The starting design is a nanobody that lays its three CDR loops against the strands and loops of its target, a DUF7264 domain-containing protein from Mycobacteriales. All structures and binding outcomes here come from computation, with nothing measured.

Target: MGYPTWRGDAPTRDITIYKGEDIKISGQLSRVVRDTNGAIVRDSSGRPQREPWVPPEGTEMYFVAYHKDASPDTKIPVSLDEHKFSTHIETTVAATIGDGDEFWLYIKTPDTPNGNPTVISTGTVSRRDPHGVQL

Starting design: QVQLVESGGGLVQAEGSLRLSCLVSGDTSRISFMGWYRQAPGKQREFVARIDFRGSTLYADSVRGRFTISKDNSKKTLYLQMGSLQPEDTAVYYCRLGKFDSYWGQGTQVTVSS

The predicted pose of the binder on its target:
Amino acid sequence: MGYPTWRGDAPTRDITIYKGEDIKISGQLSRVVRDTNGAIVRDSSGRPQREPWVPPEGTEMYFVAYHKDASPDTKIPVSLDEHKFSTHIETTVAATIGDGDEFWLYIKTPDTPNGNPTVISTGTVSRRDPHGVQL
Amino acid sequence: QVQLVESGGGLVQAEGSLRLSCLVSGDTSRISFMGWYRQAPGKQREFVARIDFRGSTLYADSVRGRFTISKDNSKKTLYLQMGSLQPEDTAVYYCRLGKFDSYWGQGTQVTVSS
Repeated sequence: MGYPTWRGDAPTRDITIYKGEDIKISGQLSRVVRDTNGAIVRDSSGRPQREPWVPPEGTEMYFVAYHKDASPDTKIPVSLDEHKFSTHIETTVAATIGDGDEFWLYIKTPDTPNGNPTVISTGTVSRRDPHGVQL
Repeated sequence: QVQLVESGGGLVQAEGSLRLSCLVSGDTSRISFMGWYRQAPGKQREFVARIDFRGSTLYADSVRGRFTISKDNSKKTLYLQMGSLQPEDTAVYYCRLGKFDSYWGQGTQVTVSS
């Protein structure tokens, strides 16, 4: 349990895309604080304490678009700076992401067995384009 | 790492029913979604139905109300229950699994005759 594990409850981050606009997304990584016995450390309110989590060197993050029309998946690298992540998706790539696509955030640490990344966030894409315009 | 094997296809008369199965083997951890696609001769592969890891479902308009996607995690199997089949449902049906990369099965033929 050397890094945050997130199962079944991946936050949903639905994304709205506008024609002609870049997509800018940023966020922060955190994990629940645990003592030496593995027990959750709680604040005075009884809530789990969280701390910034800096993933191991060599960690990669990606957004992946899973296209409803079965075209090949679009993988978008995400920049990491300590516990902060960000990406800037230019309009040419943003135009390939369709209404109703799944748009998920993954993290892949060097110690991940068989290269299987962990889902950090899920979501569905909504587009706000003028009627009848090709993307 | 992950293998998908479809079964349950065949020849069926119009208005009939058929259930497709997709057995998943290999590392089934962290599956994001599973789905069904189909491809009729001379056409592009098209979306049929999807179920995500939360159990949320999505259907193509052409099959809504007639097809039901479901999964059985204990059997590592995805299902597509197809009812009220019509000749235009004739296609090769493919199972899809999203895990970071997408994985596809080899397909199973469904033929609907009048």

Numbering is sequential along each chain, not by an antibody scheme. The binder's CDR1 and CDR2 cover target Tyr66, Glu102 and Trp104, while CDR3 reaches Tyr62, Asp73 and Lys75. Each variant is built on, and compared with, the best design so far, called the template. Edited residues are always the binder's, and the residues they touch are the target's.

The first variant has aspartate in place of Arg30, isoleucine in place of Phe33 and leucine in place of Arg54. Arg30 lies near the like-charged Arg7, Phe33 rests on Tyr66, and Arg54 grazes Gly8, Asp9, Ala10 and Thr12. This binder is predicted to underperform the template. It has no dependable pose, and the edits cannot be separated.

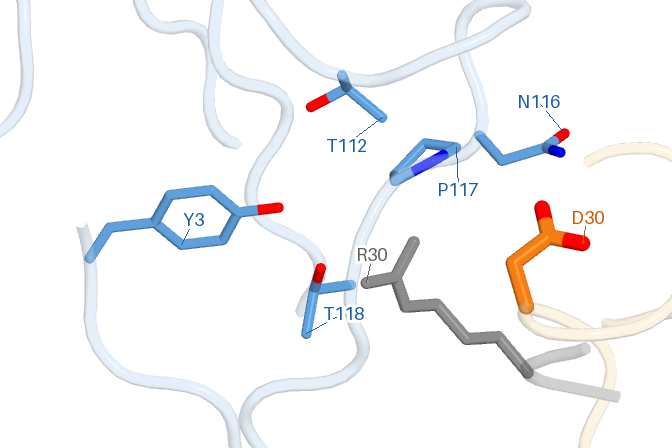
Aspartate in place of Arg30, overlaid on the template pose near target Asn116 and Pro117, with the old side chain gray, the new orange and target residues blue. In every panel, a dashed line is a polar contact in that particular model; the text counts only contacts that most of the models share.

Next comes arginine in place of Gly98, a CDR3 residue that just brushes Tyr66. The computed verdict is a probably worse binder. Its placement is uncertain; a long, charged side chain may not fit here.

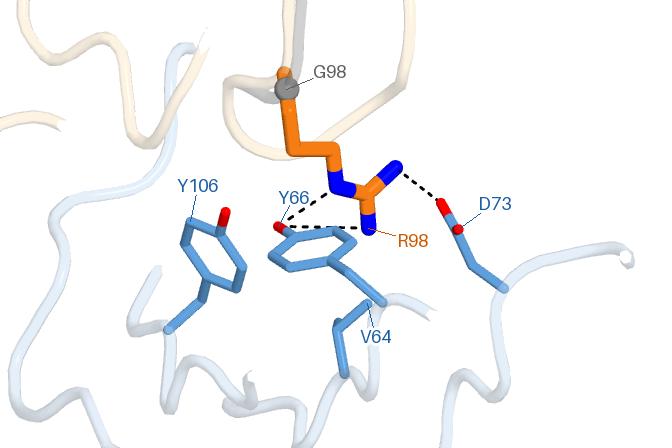
Arginine in place of Gly98, with target Tyr66 and Asp73.

Consider asparagine in place of Asp52, leucine in place of Phe53 and glycine in place of Arg96. Asp52 has no lasting partner, Phe53 lies against Gly8, Trp104 and Thr122, and Arg96 bonds to Asp73 and the His67 backbone. Together the edits worsen predicted binding, leaving no reliable pose. Losing Arg96's polar bonds is a plausible, unproven cause.

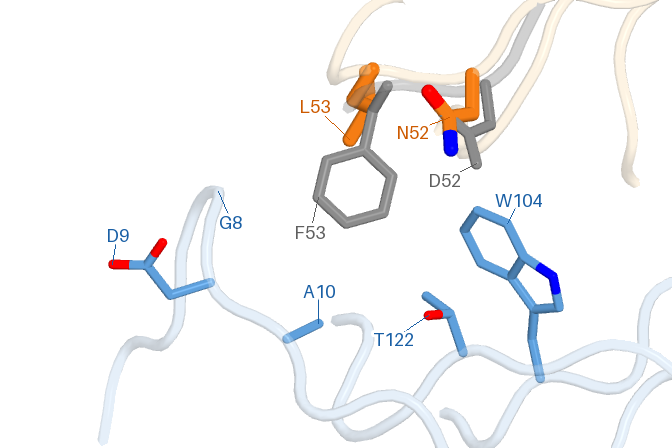
Leucine in place of Phe53 and asparagine in place of Asp52, overlaid on the template pose near target Gly8 and Trp104.

Another variant has leucine in place of Phe100. This CDR3 ring nestles among Tyr62, Val64, Lys75, Tyr106 and Pro117, while its backbone hydrogen-bonds to Tyr66. Modelled binding is worse than the template's. The pose becomes doubtful, perhaps because leucine cannot fill the ring's space.

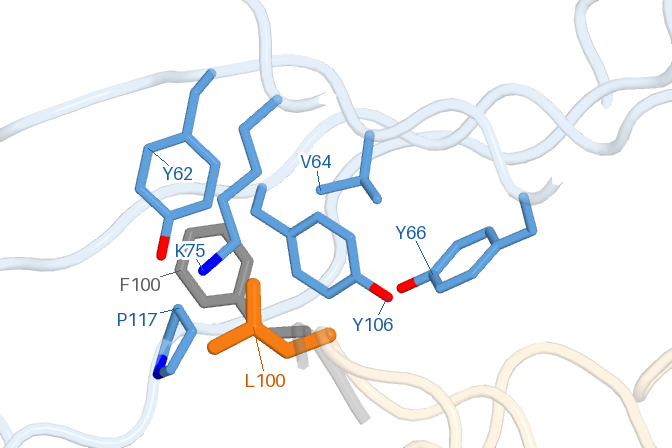
Leucine in place of Phe100, with target Tyr62, Val64 and Tyr106.

Now take tyrosine in place of both Arg30 and Arg54, with phenylalanine in place of Lys99. The arginines sit as before, and Lys99 skims Tyr66, Tyr106 and Asn116. Under these edits, predicted affinity goes down. No clear arrangement emerges to explain why.

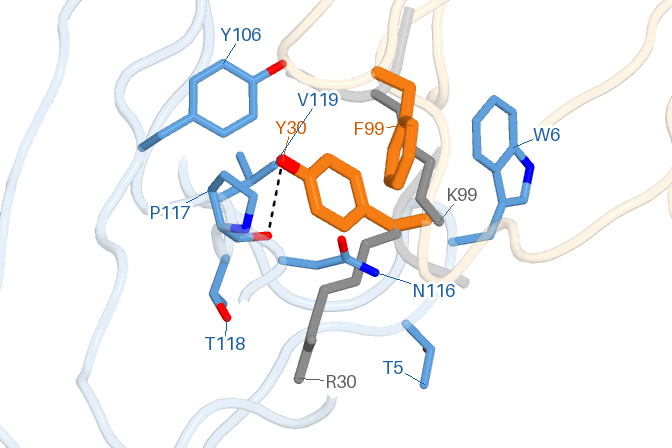
Tyrosine in place of Arg30 and phenylalanine in place of Lys99, with target Trp6 and Asn116.

Threonine in place of Ser32 comes with leucine in place of both Phe53 and Arg54. Ser32, in CDR1, touches Trp104 and hydrogen-bonds to Tyr106; the other two face the stretch around Gly8. My read of the prediction is a probable loss in affinity. The binder is not convincingly placed, and no edit can be singled out.

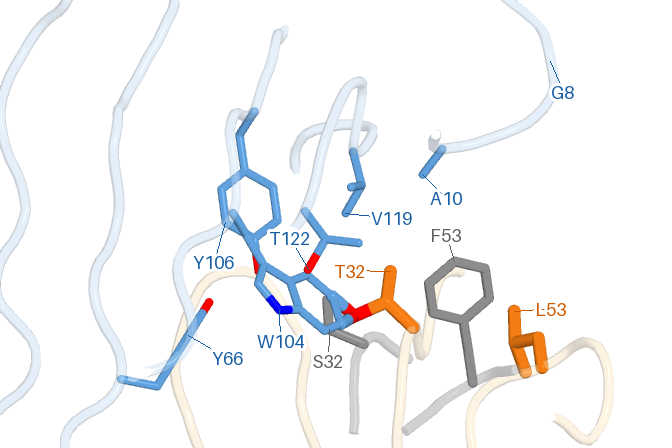
Threonine in place of Ser32 and leucine in place of Phe53, with target Trp104 and Tyr106.

Glycine in place of Ser32 joins arginine in place of Phe33 and asparagine in place of Arg50. The first two touch Trp104, Tyr106 and Tyr66, while Arg50 forms a salt bridge with Glu102. This binder is expected to fall short of the template. Its pose is unresolved, possibly because packing and a charge pair go at once.

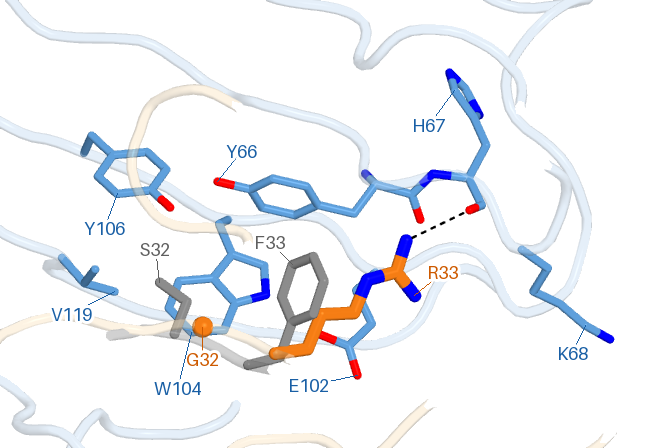
Arginine in place of Phe33 and glycine in place of Ser32, with target Tyr66 and Trp104.

Lysine in place of Arg96 keeps the charge that pairs with Asp73, at a position also bonded to the His67 backbone. The modelling marks it as probably a worse binder, without a trustworthy pose. Arginine's broad, forked tip may serve both partners where lysine's single amine cannot.

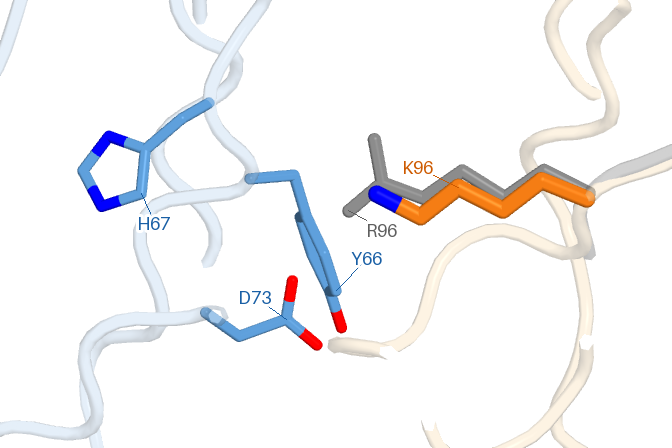
Lysine in place of Arg96, overlaid on the template pose beside target His67 and Asp73.

Consider asparagine in place of Asp52 by itself, at a CDR2 position without a regular partner. It improves predicted binding and becomes the template. Asn52 settles against target Trp104, and shedding a negative charge near Glu102 may help.

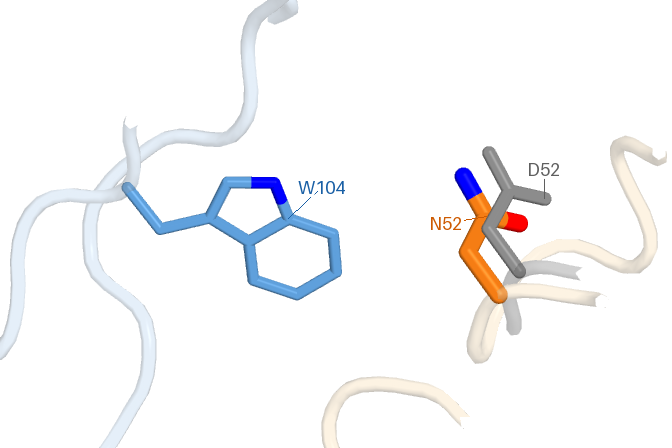
Asparagine in place of Asp52, with target Trp104.

Proline in place of Phe100 removes the ring seated between Tyr62 and Tyr106. Computed binding is worse than the template's. No firm pose results; proline is probably too small, and may constrain the loop.

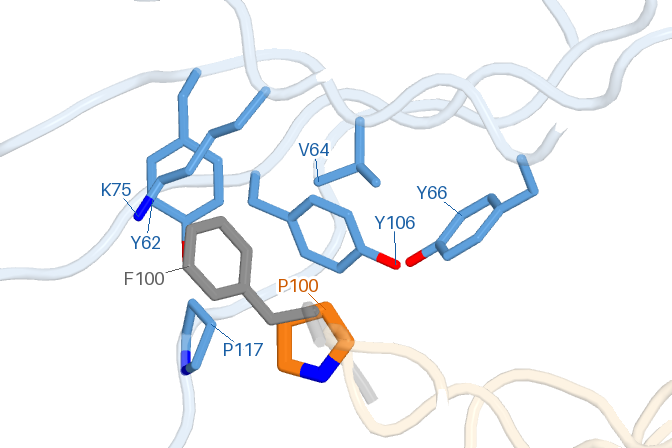
Proline in place of Phe100, with target Tyr62 and Tyr106.

Alanine in place of Gly98 adds a methyl where the template makes no persistent contact. Predicted affinity holds steady, and the template stays. Ala98 meets Tyr66, while binder Arg50 stops packing against Glu102. There seems to be room for a methyl, though not for arginine.

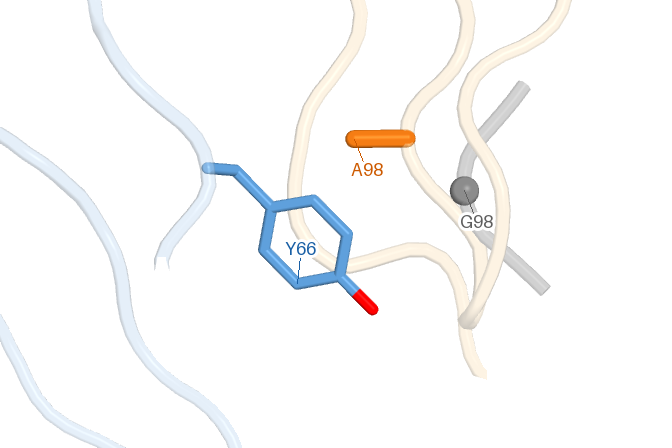
Alanine in place of Gly98, with target Tyr66.

Next are alanine in place of Ser32 and leucine in place of both Phe33 and Phe53. Ser32 touches Trp104 and Tyr106, Phe33 touches Tyr66, and Phe53 touches Trp104 and Thr122. I read the prediction as a probable gain in affinity, and all three are carried forward. Ala32 lies against Tyr66 and Trp104, Leu33 against Tyr66 and Glu102, and Leu53 against Trp104. Compact nonpolar groups may fit this aromatic surface more closely, but the credit is shared, and Leu53 also appeared in weaker variants.

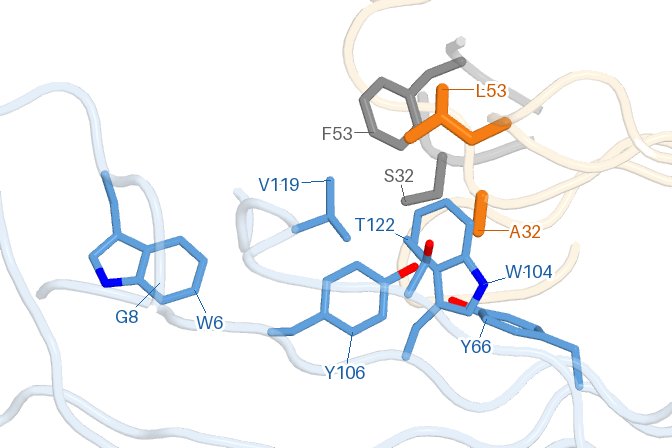
Alanine in place of Ser32 and leucine in place of Phe53, with target Tyr66 and Trp104.

Proline in place of Phe100 returns on this template, where the ring keeps its neighbours and the backbone bonds to both Tyr66 and Tyr106. The variant is predicted to bind less well. Pro100 retains the Tyr66 bond and touches Tyr106 and Pro117, but loses Tyr62, Val64 and Lys75, suggesting an underfilled pocket.

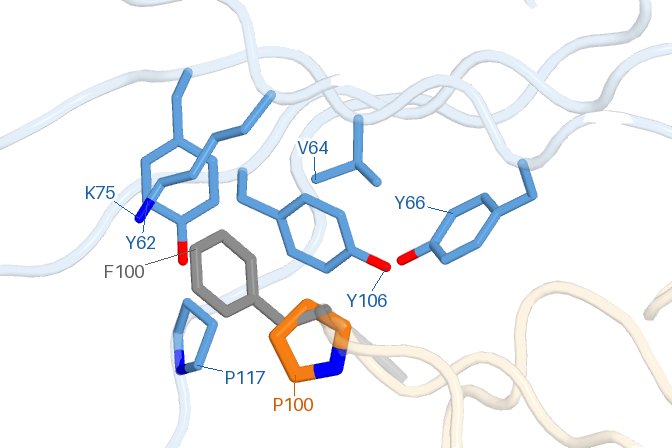
Proline in place of Phe100, with target Tyr62, Val64 and Lys75.

Isoleucine in place of Arg54 alters a residue that now forms a salt bridge with Asp14 and a hydrogen bond to Thr124. The computed verdict is a probably far worse binder, with no settled pose. A hydrocarbon side chain likely leaves this polar patch unsatisfied.

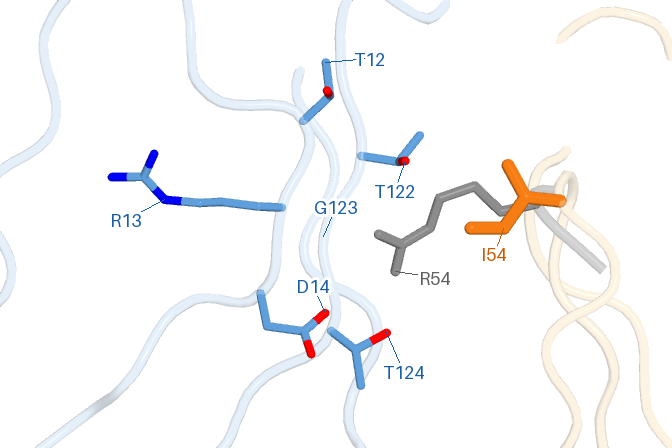
Isoleucine in place of Arg54, overlaid on the template pose near target Asp14 and Thr124.

Consider proline in place of both Leu53 and Phe100, with alanine in place of Gly98. Leu53 rests on Trp104, Gly98 grazes Tyr66 and Tyr106, and Phe100 fills its pocket. The combination worsens modelled binding. Pro53 keeps Trp104 and Ala98 meets Tyr66, but Pro100 misses Val64 and Lys75. Binder Leu58 gains Lys68, while binder Tyr37 and Arg96 lose hydrogen bonds to the target backbone. Pro100, unfavorable alone, probably contributes.

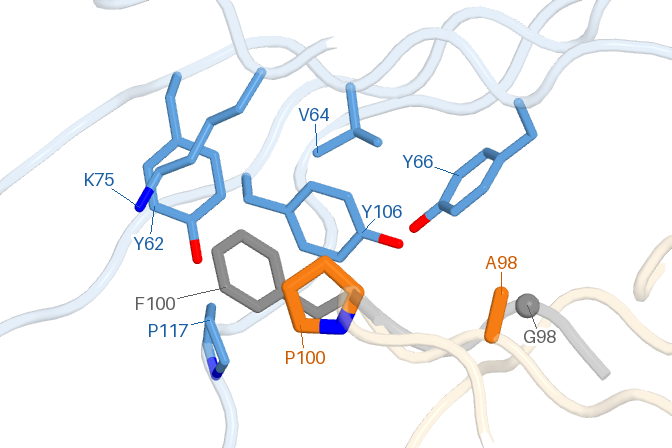
Proline in place of Phe100 and alanine in place of Gly98, with target Val64 and Tyr66.

Another variant has alanine in place of Ile31, tyrosine in place of Arg96 and tryptophan in place of Phe100. Ile31 lightly touches Trp104, Arg96 holds His67 and Asp73, and Phe100 sits beside Val64. Predicted binding is far worse than the template's. No credible pose appears, perhaps because two CDR3 anchors change together.

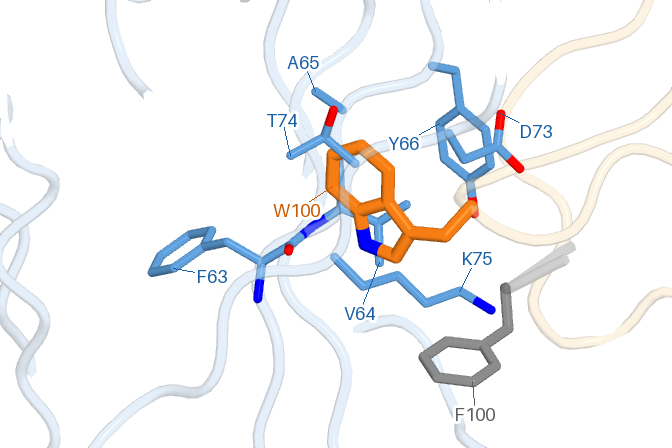
Tryptophan in place of Phe100, overlaid on the template pose near target Val64 and Lys75.

Histidine in place of Arg54 shortens the side chain that reaches Asp14 and Thr124. Under this edit, predicted affinity goes up, and the variant becomes the template. His54 hydrogen-bonds to Thr12 and the Ala10 backbone; binder Leu53 gains Thr122, while binder Asn52 leaves Glu102. Well-placed hydrogen bonds appear to matter more here than the salt bridge.

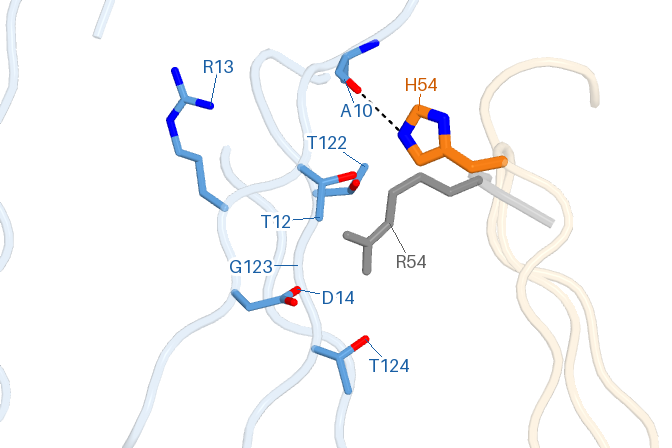
Histidine in place of Arg54, with target Ala10 and Thr12.

Isoleucine in place of Arg50 changes the CDR2 residue that pairs with Glu102 and hydrogen-bonds to the Gly100 backbone. My read of the modelling is a probable large loss in affinity. The pose cannot be pinned down, plausibly because isoleucine supplies neither bond.

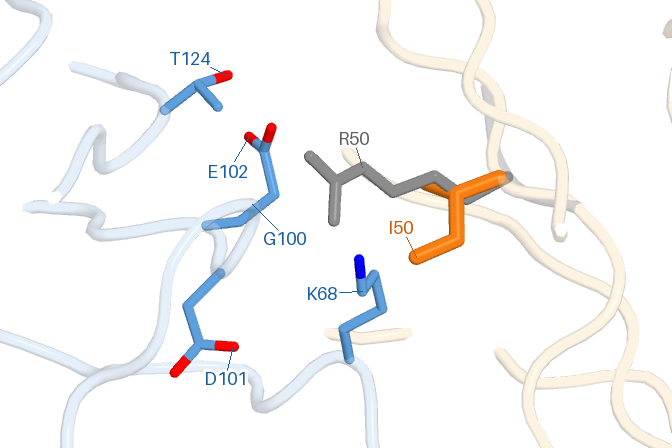
Isoleucine in place of Arg50, overlaid on the template pose near target Gly100 and Glu102.

The best design overall carries Ala32, Leu33, Asn52, Leu53 and His54. It is predicted to bind far better than the start, with moderate confidence in its interface.

Final design: QVQLVESGGGLVQAEGSLRLSCLVSGDTSRIALMGWYRQAPGKQREFVARINLHGSTLYADSVRGRFTISKDNSKKTLYLQMGSLQPEDTAVYYCRLGKFDSYWGQGTQVTVSS

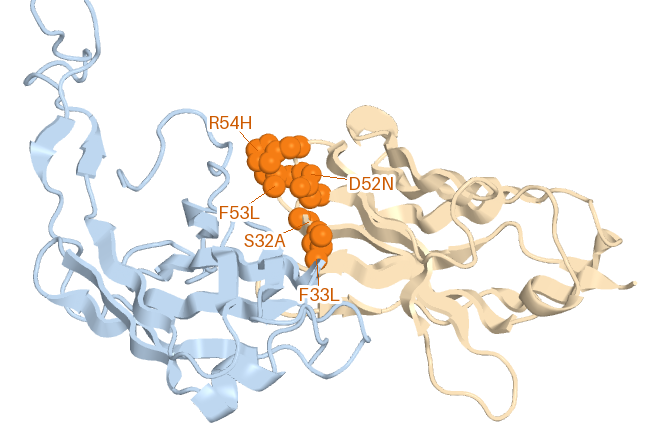
The final complex, with the target pale blue, the binder pale orange and side chains that differ from the start as orange spheres.

The predictions favor three retained binder anchors: Phe100 in the pocket lined by target Tyr62, Val64 and Tyr106, Arg96 at target His67 and Asp73, and Arg50 at target Glu102. Binder Asp101 and Ser102 add polar contacts to target Lys75 and Asp73, though neither is varied here. Over target Tyr66 and Trp104, the predictions favor alanine, leucine and leucine as a set at binder positions 32, 33 and 53, with neutral asparagine at 52. Near target Ala10 and Thr12, they favor hydrogen-bonding histidine at binder position 54. They argue against shrinking Phe100, replacing either anchoring arginine (even Arg96 with lysine), putting a purely hydrophobic side chain at 54, or crowding position 98 with arginine.